Client: The target is the coenzyme PQQ synthesis protein D (PqqD) from Bacillota, and the binder is a 90-residue minibinder. How does the starting design sit?
Target sequence: MKISKQYVIREILGEHIIVPTGQEVIRFQGIIAVNETGAFLVRYLQEHDADEEELTQALCRDFEIDSGTARKDIEDFIESVHRQGVLLVEEKKK
Starting design: MESFEEFLKIVEKKGPIEAGKVVLKLKFLQERVKSYLREAIKGKKFMVRIPFYPEGKEEESLKAVIKKVGSFELGVIIYALFSDIYAEAQ

This is the structural model for those sequences.
Amino acid sequence: MKISKQYVIREILGEHIIVPTGQEVIRFQGIIAVNETGAFLVRYLQEHDADEEELTQALCRDFEIDSGTARKDIEDFIESVHRQGVLLVEEKKK
Amino acid sequence: MESFEEFLKIVEKKGPIEAGKVVLKLKFLQERVKSYLREAIKGKKFMVRIPFYPEGKEEESLKAVIKKVGSFELGVIIYALFSDIYAEAQ
Repeated sequence: MKISKQYVIREILGEHIIVPTGQEVIRFQGIIAVNETGAFLVRYLQEHDADEEELTQALCRDFEIDSGTARKDIEDFIESVHRQGVLLVEEKKK
Repeated sequence: MESFEEFLKIVEKKGPIEAGKVVLKLKFLQERVKSYLREAIKGKKFMVRIPFYPEGKEEESLKAVIKKVGSFELGVIIYALFSDIYAEAQ
């Protein structure tokens, strides 16, 4: 799973905003307000093609939470990415 | 001029471009945008999409906002927020 670099992450007055650029502006037709954890995961997936296990480990490492909680959070995050229509480039397979 | 209600009338009558110009000049409106963003994500796990107003003229208006603001990312943010605020005011 890898998120397109056609989004730019900005911080405005302490809030994280994801802004589409280029042709993605026309397709996505909106912006995303995102919390700190969400911004970390989006930024991670823009730089890395990662699966759920890799994302879970990254979250545990950087936010010092247990793997069970992290795994559930990653499942919810991925659902949000799909539900919101965030553009994916390519998923890491096997 | 100093009230949010007056600002909403500008959004309604003049659209997102003129509204964006007013926000860029007035700190209390900038703080209102921050509060709006914080409230929009409140209770959401990770993210919430703030859609552009679905009018079919959004791209042309967005280009004009970007040109006047001088920043692509900021122009997109202003356009989306004021289109959404306008929809809520109806």

Consultant: Three parts of the binder meet the target. In helix 3, K34 makes a side-chain hydrogen bond to the backbone of the target's L13, L37 packs on the target's E15 and I17, R38 forms a salt bridge with E15, and I41 packs on V34. The segment from K45 to F52 runs beside a target strand, with backbone pairing from F46, V48, I50 and F52 to the target's N35, A33, I31 and Q29. Within it, F46 and M47 also pack toward the target's F77, and K45 forms a salt bridge with D76. Helix 5, near the C-terminus, covers the target's first strands. All of this is computed, not measured: poses are predicted, and each binding change reflects how a structure prediction model rates that variant's interface.

Client: Begin with F46→L and I50→V together. Both stay greasy.

Consultant: The pair is predicted to be deleterious, so the starting design remains the parent. F46 packs on the target's T37, G38, D73, D76 and F77, while I50 packs on I31. The variant has no reliable pose, so its new contacts can't be read. Both substitutions shorten a greasy side chain, which may fill the surface less well, but the two effects can't be separated.

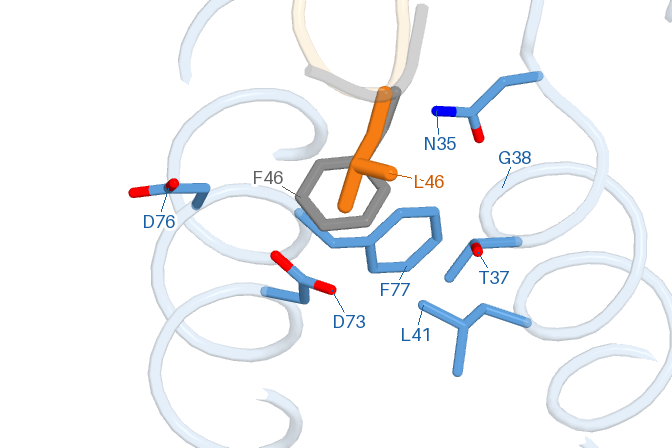
F46→L in close-up, old side chain gray and new one orange, with the target's N35, T37, G38, L41, D73, D76 and F77 in blue. Here and below, any dashes link polar atoms that lie close in one sampled model; the description keeps to bonds found in a majority of the models.

Client: What about K34→P, in the middle of helix 3?

Consultant: This single substitution is predicted to be deleterious, and the parent stays. The lysine packs on the target's L13 and hydrogen-bonds to its backbone. Proline has no side-chain group for that bond and tends to break helices, a likely reason for the loss. The model doesn't settle on a pose.

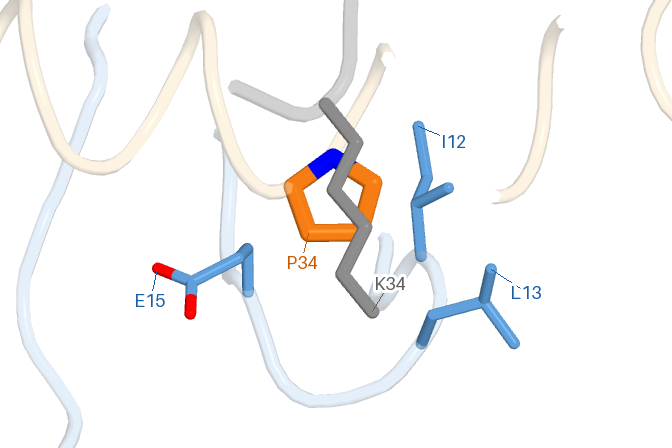
K34→P in close-up, with the target's I12, L13 and E15.

Client: Now M47→P with P51→Y, both in the binder's strand.

Consultant: Strongly deleterious, by prediction; the parent is unchanged. M47 packs on the target's I32, V34, F77, S80 and Q84, whereas P51 only grazes Q29 and G30. No trustworthy pose comes back. Proline often disrupts strands, so M47→P is a plausible culprit, though P51→Y changes at the same time.

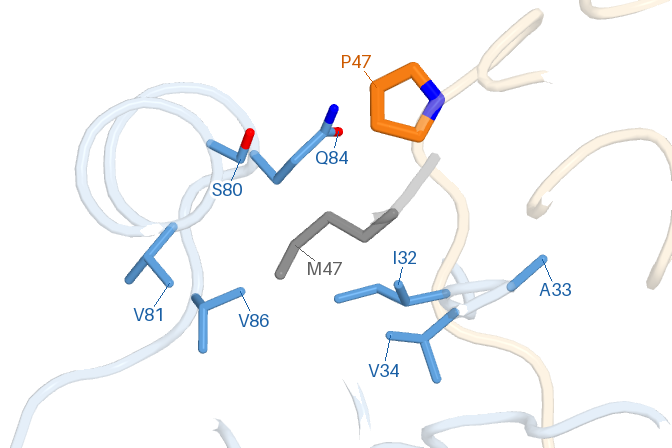
M47→P in close-up, the variant laid onto the earlier design's pose, with the target's I32, A33, V34, S80, V81, Q84 and V86.

Client: Same strand, different chemistry: M47→R and R49→Y.

Consultant: This pair is predicted to be strongly beneficial and becomes the new parent. R47 gives up M47's packing on the target's F77 but keeps I32, V34, S80 and Q84, and adds hydrogen bonds to S80. R49 had hydrogen-bonded to the backbone of F28 and Q29; Y49 keeps the Q29 bond and packs on F28, G30 and Q84. An aromatic ring that also carries a hydroxyl may suit this mixed patch, but the pair doesn't show which substitution matters more.

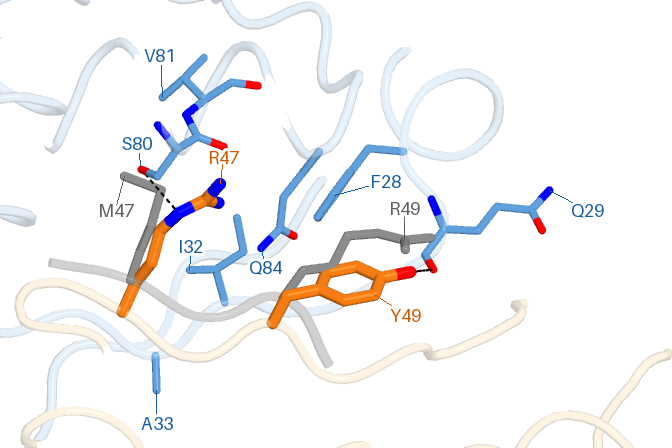
M47→R and R49→Y in close-up, with the target's F28, Q29, I32, A33, S80, V81 and Q84.

Client: At the C-terminal end, Q90→H?

Consultant: It is predicted to be deleterious, so the parent holds. The contacts explain little: H90, like Q90, hydrogen-bonds to the backbone of the target's P20 and packs on T21. The one listed loss is nearby, where the binder's Y86 no longer packs on V25.

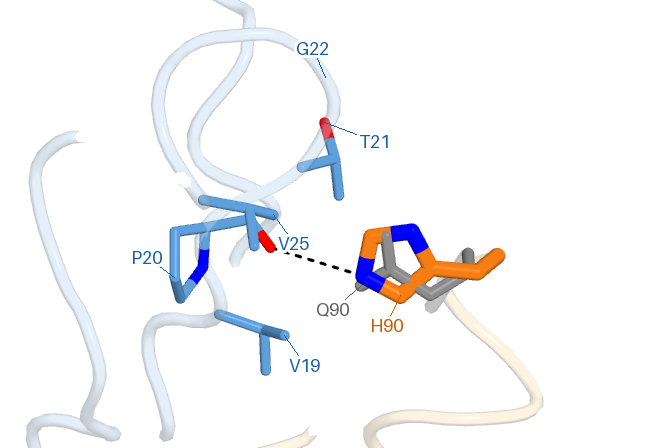
Q90→H in close-up, with the target's V19, P20, T21, G22 and V25.

Client: And its neighbor in helix 5, A89→V?

Consultant: Beneficial, the model predicts, and it is carried forward. A89 packs only on the target's V19; V89 reaches V8, R10, V19 and T21. The larger greasy side chain probably covers more of this mostly greasy patch. R47's packing on V34 drops out, but that doesn't outweigh the predicted gain.

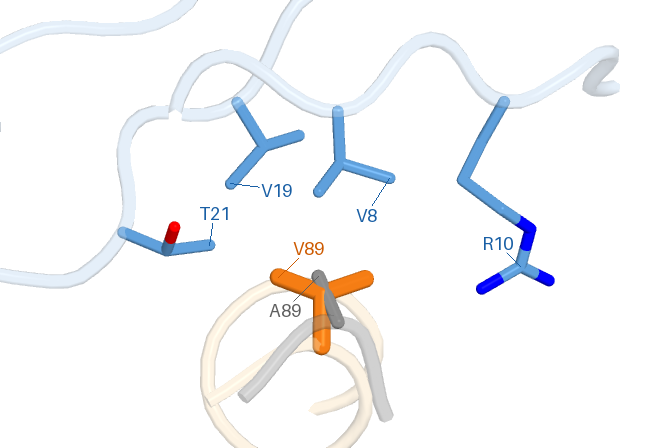
A89→V in close-up, with the target's V8, R10, V19 and T21.

Client: Next, I41→N in helix 3 along with P51→T in the strand.

Consultant: The model expects this combination to be deleterious, and the parent stays. I41 packs on the target's A33, V34 and N35; N41 does no more than brush E15. T51 gains a backbone pairing with A33, yet the whole pose shifts. Swapping a greasy side chain for a polar one probably costs packing, but with two substitutions and a new pose that remains tentative.

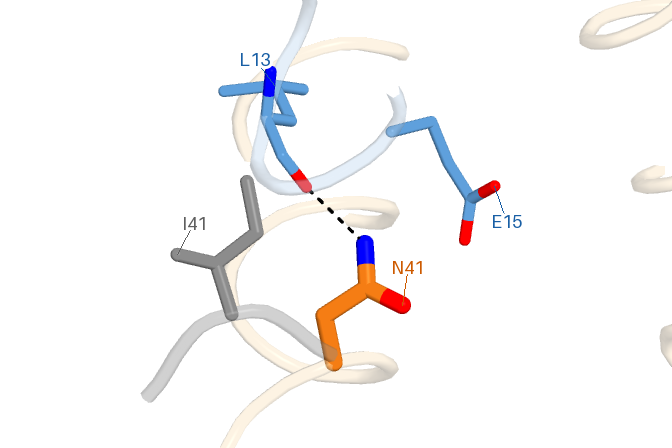
I41→N in close-up, the old binder laid onto the new pose, with the target's L13 and E15.

Client: Y49→D with F82→L?

Consultant: Predicted to be strongly deleterious; the parent is kept. Y49 packs on the target's F28, G30 and Q84 and hydrogen-bonds to the backbone of Q29, while F82 in helix 5 packs on I17 and I31. The variant's pose is too uncertain to read. Aspartate brings a charge and loses the ring, and leucine is smaller than phenylalanine, so either could contribute.

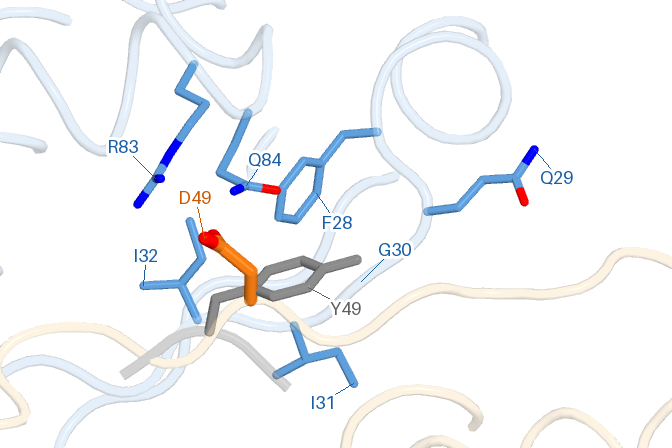
Y49→D in close-up, the variant laid onto the earlier design's pose, with the target's F28, Q29, G30, I31, I32, R83 and Q84.

Client: F46→M, paired with E55→M in a loop?

Consultant: Neutral, by prediction, so the pair is not adopted. M46 keeps its backbone pairing with the target's N35 and its packing on T37, D73 and F77, losing only G38. E55 has no steady target contact, but M55 packs on V25. Methionine is long and greasy, which may let it stand in for phenylalanine here, though M55's new contact could be masking a small cost.

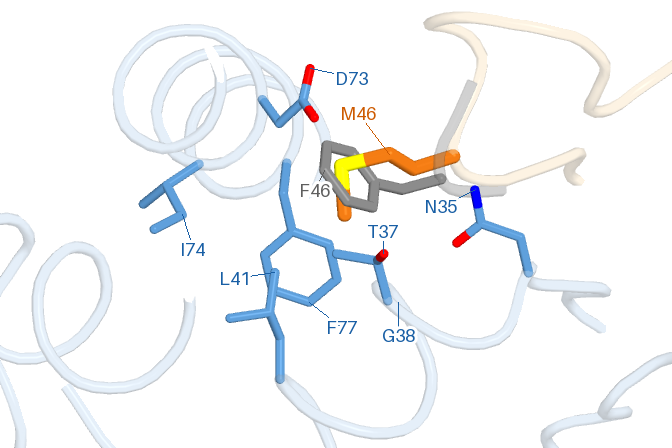
F46→M in close-up, with the target's N35, T37, G38, L41, D73, I74 and F77.

Client: Two in helix 5: F82→L and V89→Q.

Consultant: The forecast is strongly deleterious, and the parent stays. F82 packs on the target's I17 and I31, and V89 on V8, R10, V19 and T21. No dependable pose emerges. Glutamine puts a polar group where a greasy one sat, a likely handicap, but F82→L is again part of a pair and neither can be blamed alone.

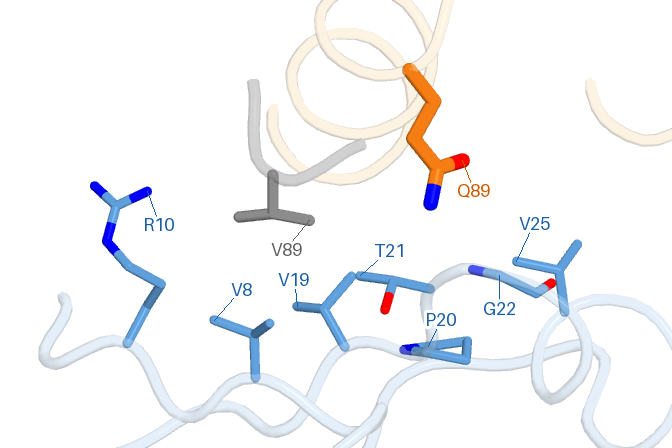
V89→Q in close-up, the variant laid onto the earlier design's pose, with the target's V8, R10, V19, P20, T21, G22 and V25.

Client: K44→S, at the end of helix 3?

Consultant: Predicted to be neutral, and not carried forward. Neither K44 nor S44 holds a steady contact with the target, which fits the lack of effect. R47 regains packing on the target's V34, with no clear benefit.

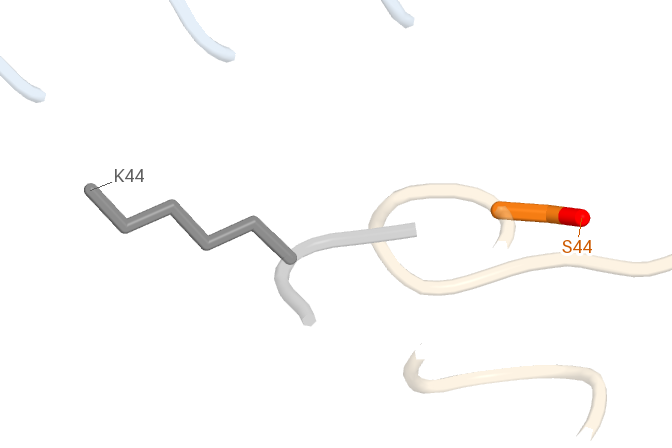
K44→S in close-up, the old binder laid onto the new pose, with no target residue close enough to be drawn.

Client: Then G43→E together with R47→M, which puts the original methionine back.

Consultant: The pair is predicted to be beneficial and becomes the parent. In the previous parent, R47 packs on the target's I32 and S80 and lies near R83, another positive charge. M47 packs on I32, V34, F77, S80 and Q84. Removing the like charge and adding greasy contact may both help. Residue 43 has no steady target contact before or after, but its share can't be ruled out.

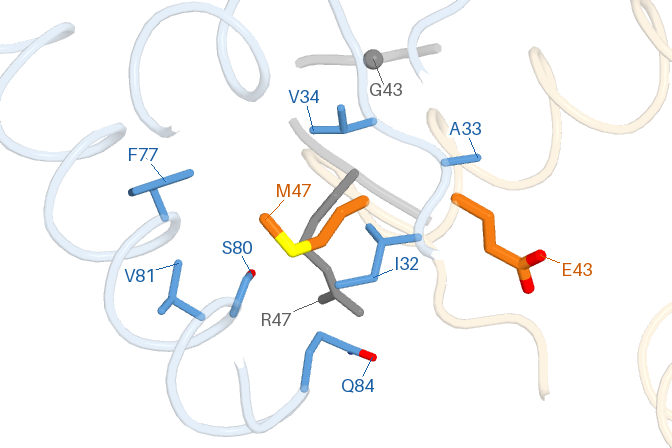
R47→M and G43→E in close-up, with the target's I32, A33, V34, F77, S80, V81 and Q84.

Client: Back to helix 5: Y86→I and E88→R.

Consultant: Together they are predicted to be deleterious, so they are dropped. Y86 packs on the target's V19, P20, V25 and I31; I86 keeps only I31. Nearby, V89 loses R10 and Q90 loses its hydrogen bond to the backbone of P20. Isoleucine is greasy but smaller than tyrosine, which may be why it covers less. Residue 88 has no steady target contact either way.

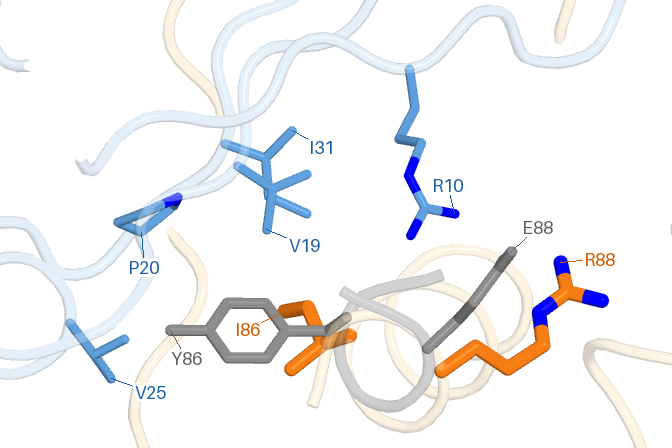
Y86→I and E88→R in close-up, with the target's R10, V19, P20, V25 and I31.

Client: L37→Y in helix 3, with Y86→E?

Consultant: A strongly deleterious change, according to the prediction; the parent stands. L37 only skims the target's E15, I17 and A33, while Y86 has the broad greasy contact just described. The pose can't be trusted. A charged glutamate suits greasy surroundings poorly, so Y86→E is a reasonable suspect, but L37→Y isn't cleared.

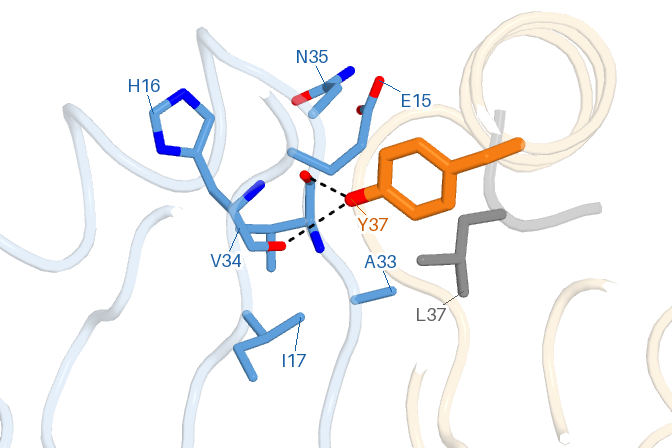
L37→Y in close-up, with the target's E15, H16, I17, A33, V34 and N35.

Client: What if both sites turn charged: I41→K and M47→E?

Consultant: That is predicted to be strongly deleterious, and the parent remains. K41 does gain a salt bridge with the target's E15 and a hydrogen bond to the backbone of V34, but loses packing on A33 and N35. E47 hydrogen-bonds to S80 and still packs on I32, yet gives up V34, F77 and Q84. The new polar contacts apparently don't repay the lost greasy packing.

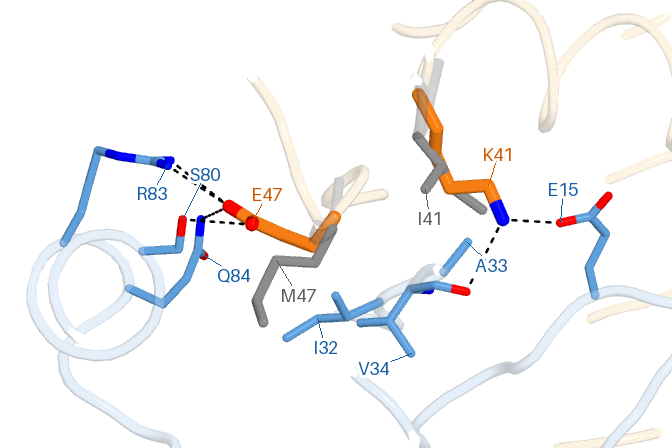
M47→E and I41→K in close-up, with the target's E15, I32, A33, V34, S80, R83 and Q84.

Client: I85→P with E88→R, in helix 5 once more?

Consultant: Strongly deleterious again in the model's estimate, so neither is kept. I85 packs on the target's I12; P85 merely touches R10 and V19, and Y86 loses V25. Binder residues L24 and L81 pick up packing on L13, without rescuing the variant. Proline's tendency to break helices is a likely cause, while R88 still makes no steady target contact.

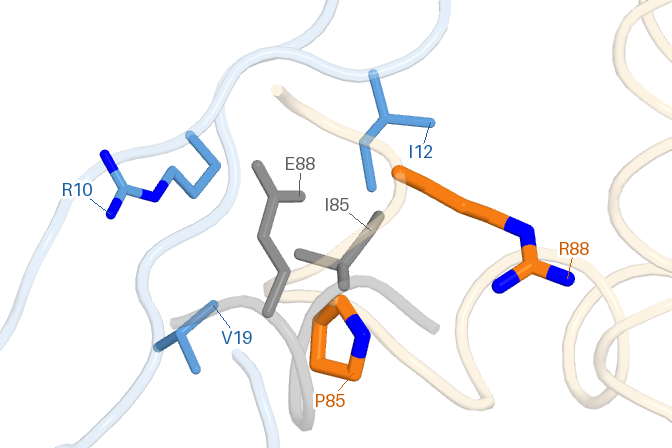
I85→P and E88→R in close-up, with the target's R10, I12 and V19.

Client: And R38→Q with F52→A?

Consultant: This pair is predicted to be deleterious, leaving the parent in place. Residue 38 only grazes the target's E15 in both versions. F52 pairs through its backbone with Q29 and G30; A52 keeps only the Q29 bond, though it still packs on G30 and I31. Alanine's small side chain probably covers less surface, but the pair doesn't isolate it.

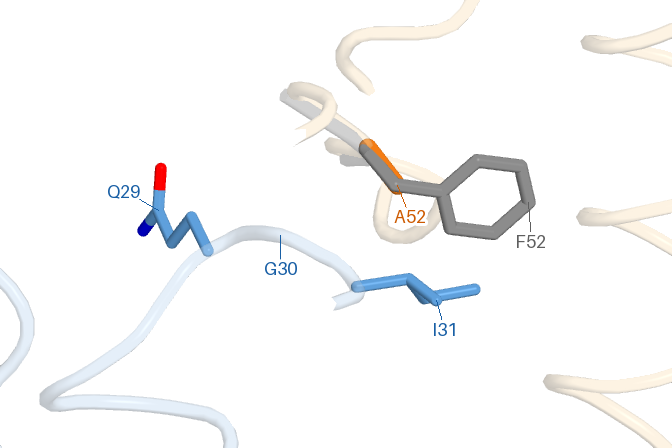
F52→A in close-up, with the target's Q29, G30 and I31.

Client: So which design stands as the best?

Consultant: The one that gained G43→E and R47→M. Relative to the start it carries G43→E, R49→Y and A89→V, with M47 as it was originally, and its predicted binding is far better than the starting design's.
Final design: MESFEEFLKIVEKKGPIEAGKVVLKLKFLQERVKSYLREAIKEKKFMVYIPFYPEGKEEESLKAVIKKVGSFELGVIIYALFSDIYAEVQ

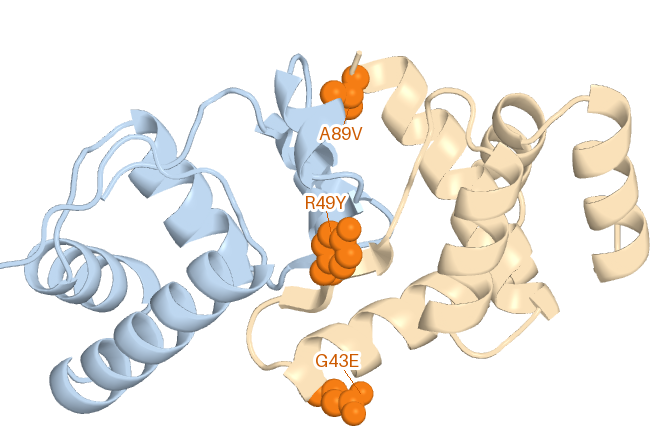
The whole final complex, target pale blue and binder pale orange, with the side chains that differ from the start shown as orange spheres.

Client: What does this target want from a binder, then?

Consultant: The predictions favor a strand-like segment, residues 46 to 52, paired with the target's strand from Q29 to N35, with greasy side chains on either side of it. At 47, methionine suits the patch around the target's I32, V34, F77 and S80; arginine is workable, while the variants with proline or glutamate there fare much worse. At 49, tyrosine looks best, able to pack on F28 and bond to the backbone of Q29. At 46, a large greasy residue seems to be needed, and methionine may serve as well as phenylalanine.

In helix 3, I41 is favored over asparagine or lysine, and K34 over proline. In helix 5, the predictions favor F82, I85, Y86 and V89 against the target's greasy strand residues, and Q90 near P20. The clearest evidence is for A89→V, K34→P and Q90→H, each tested alone; most of the other preferences come from paired substitutions and stay provisional.

What to avoid, on these predictions, is proline within the contacting helices or strand, and charged or polar replacements for greasy contact residues, even when they offer new hydrogen bonds or salt bridges. Position 44, which doesn't touch the target, appears free to vary.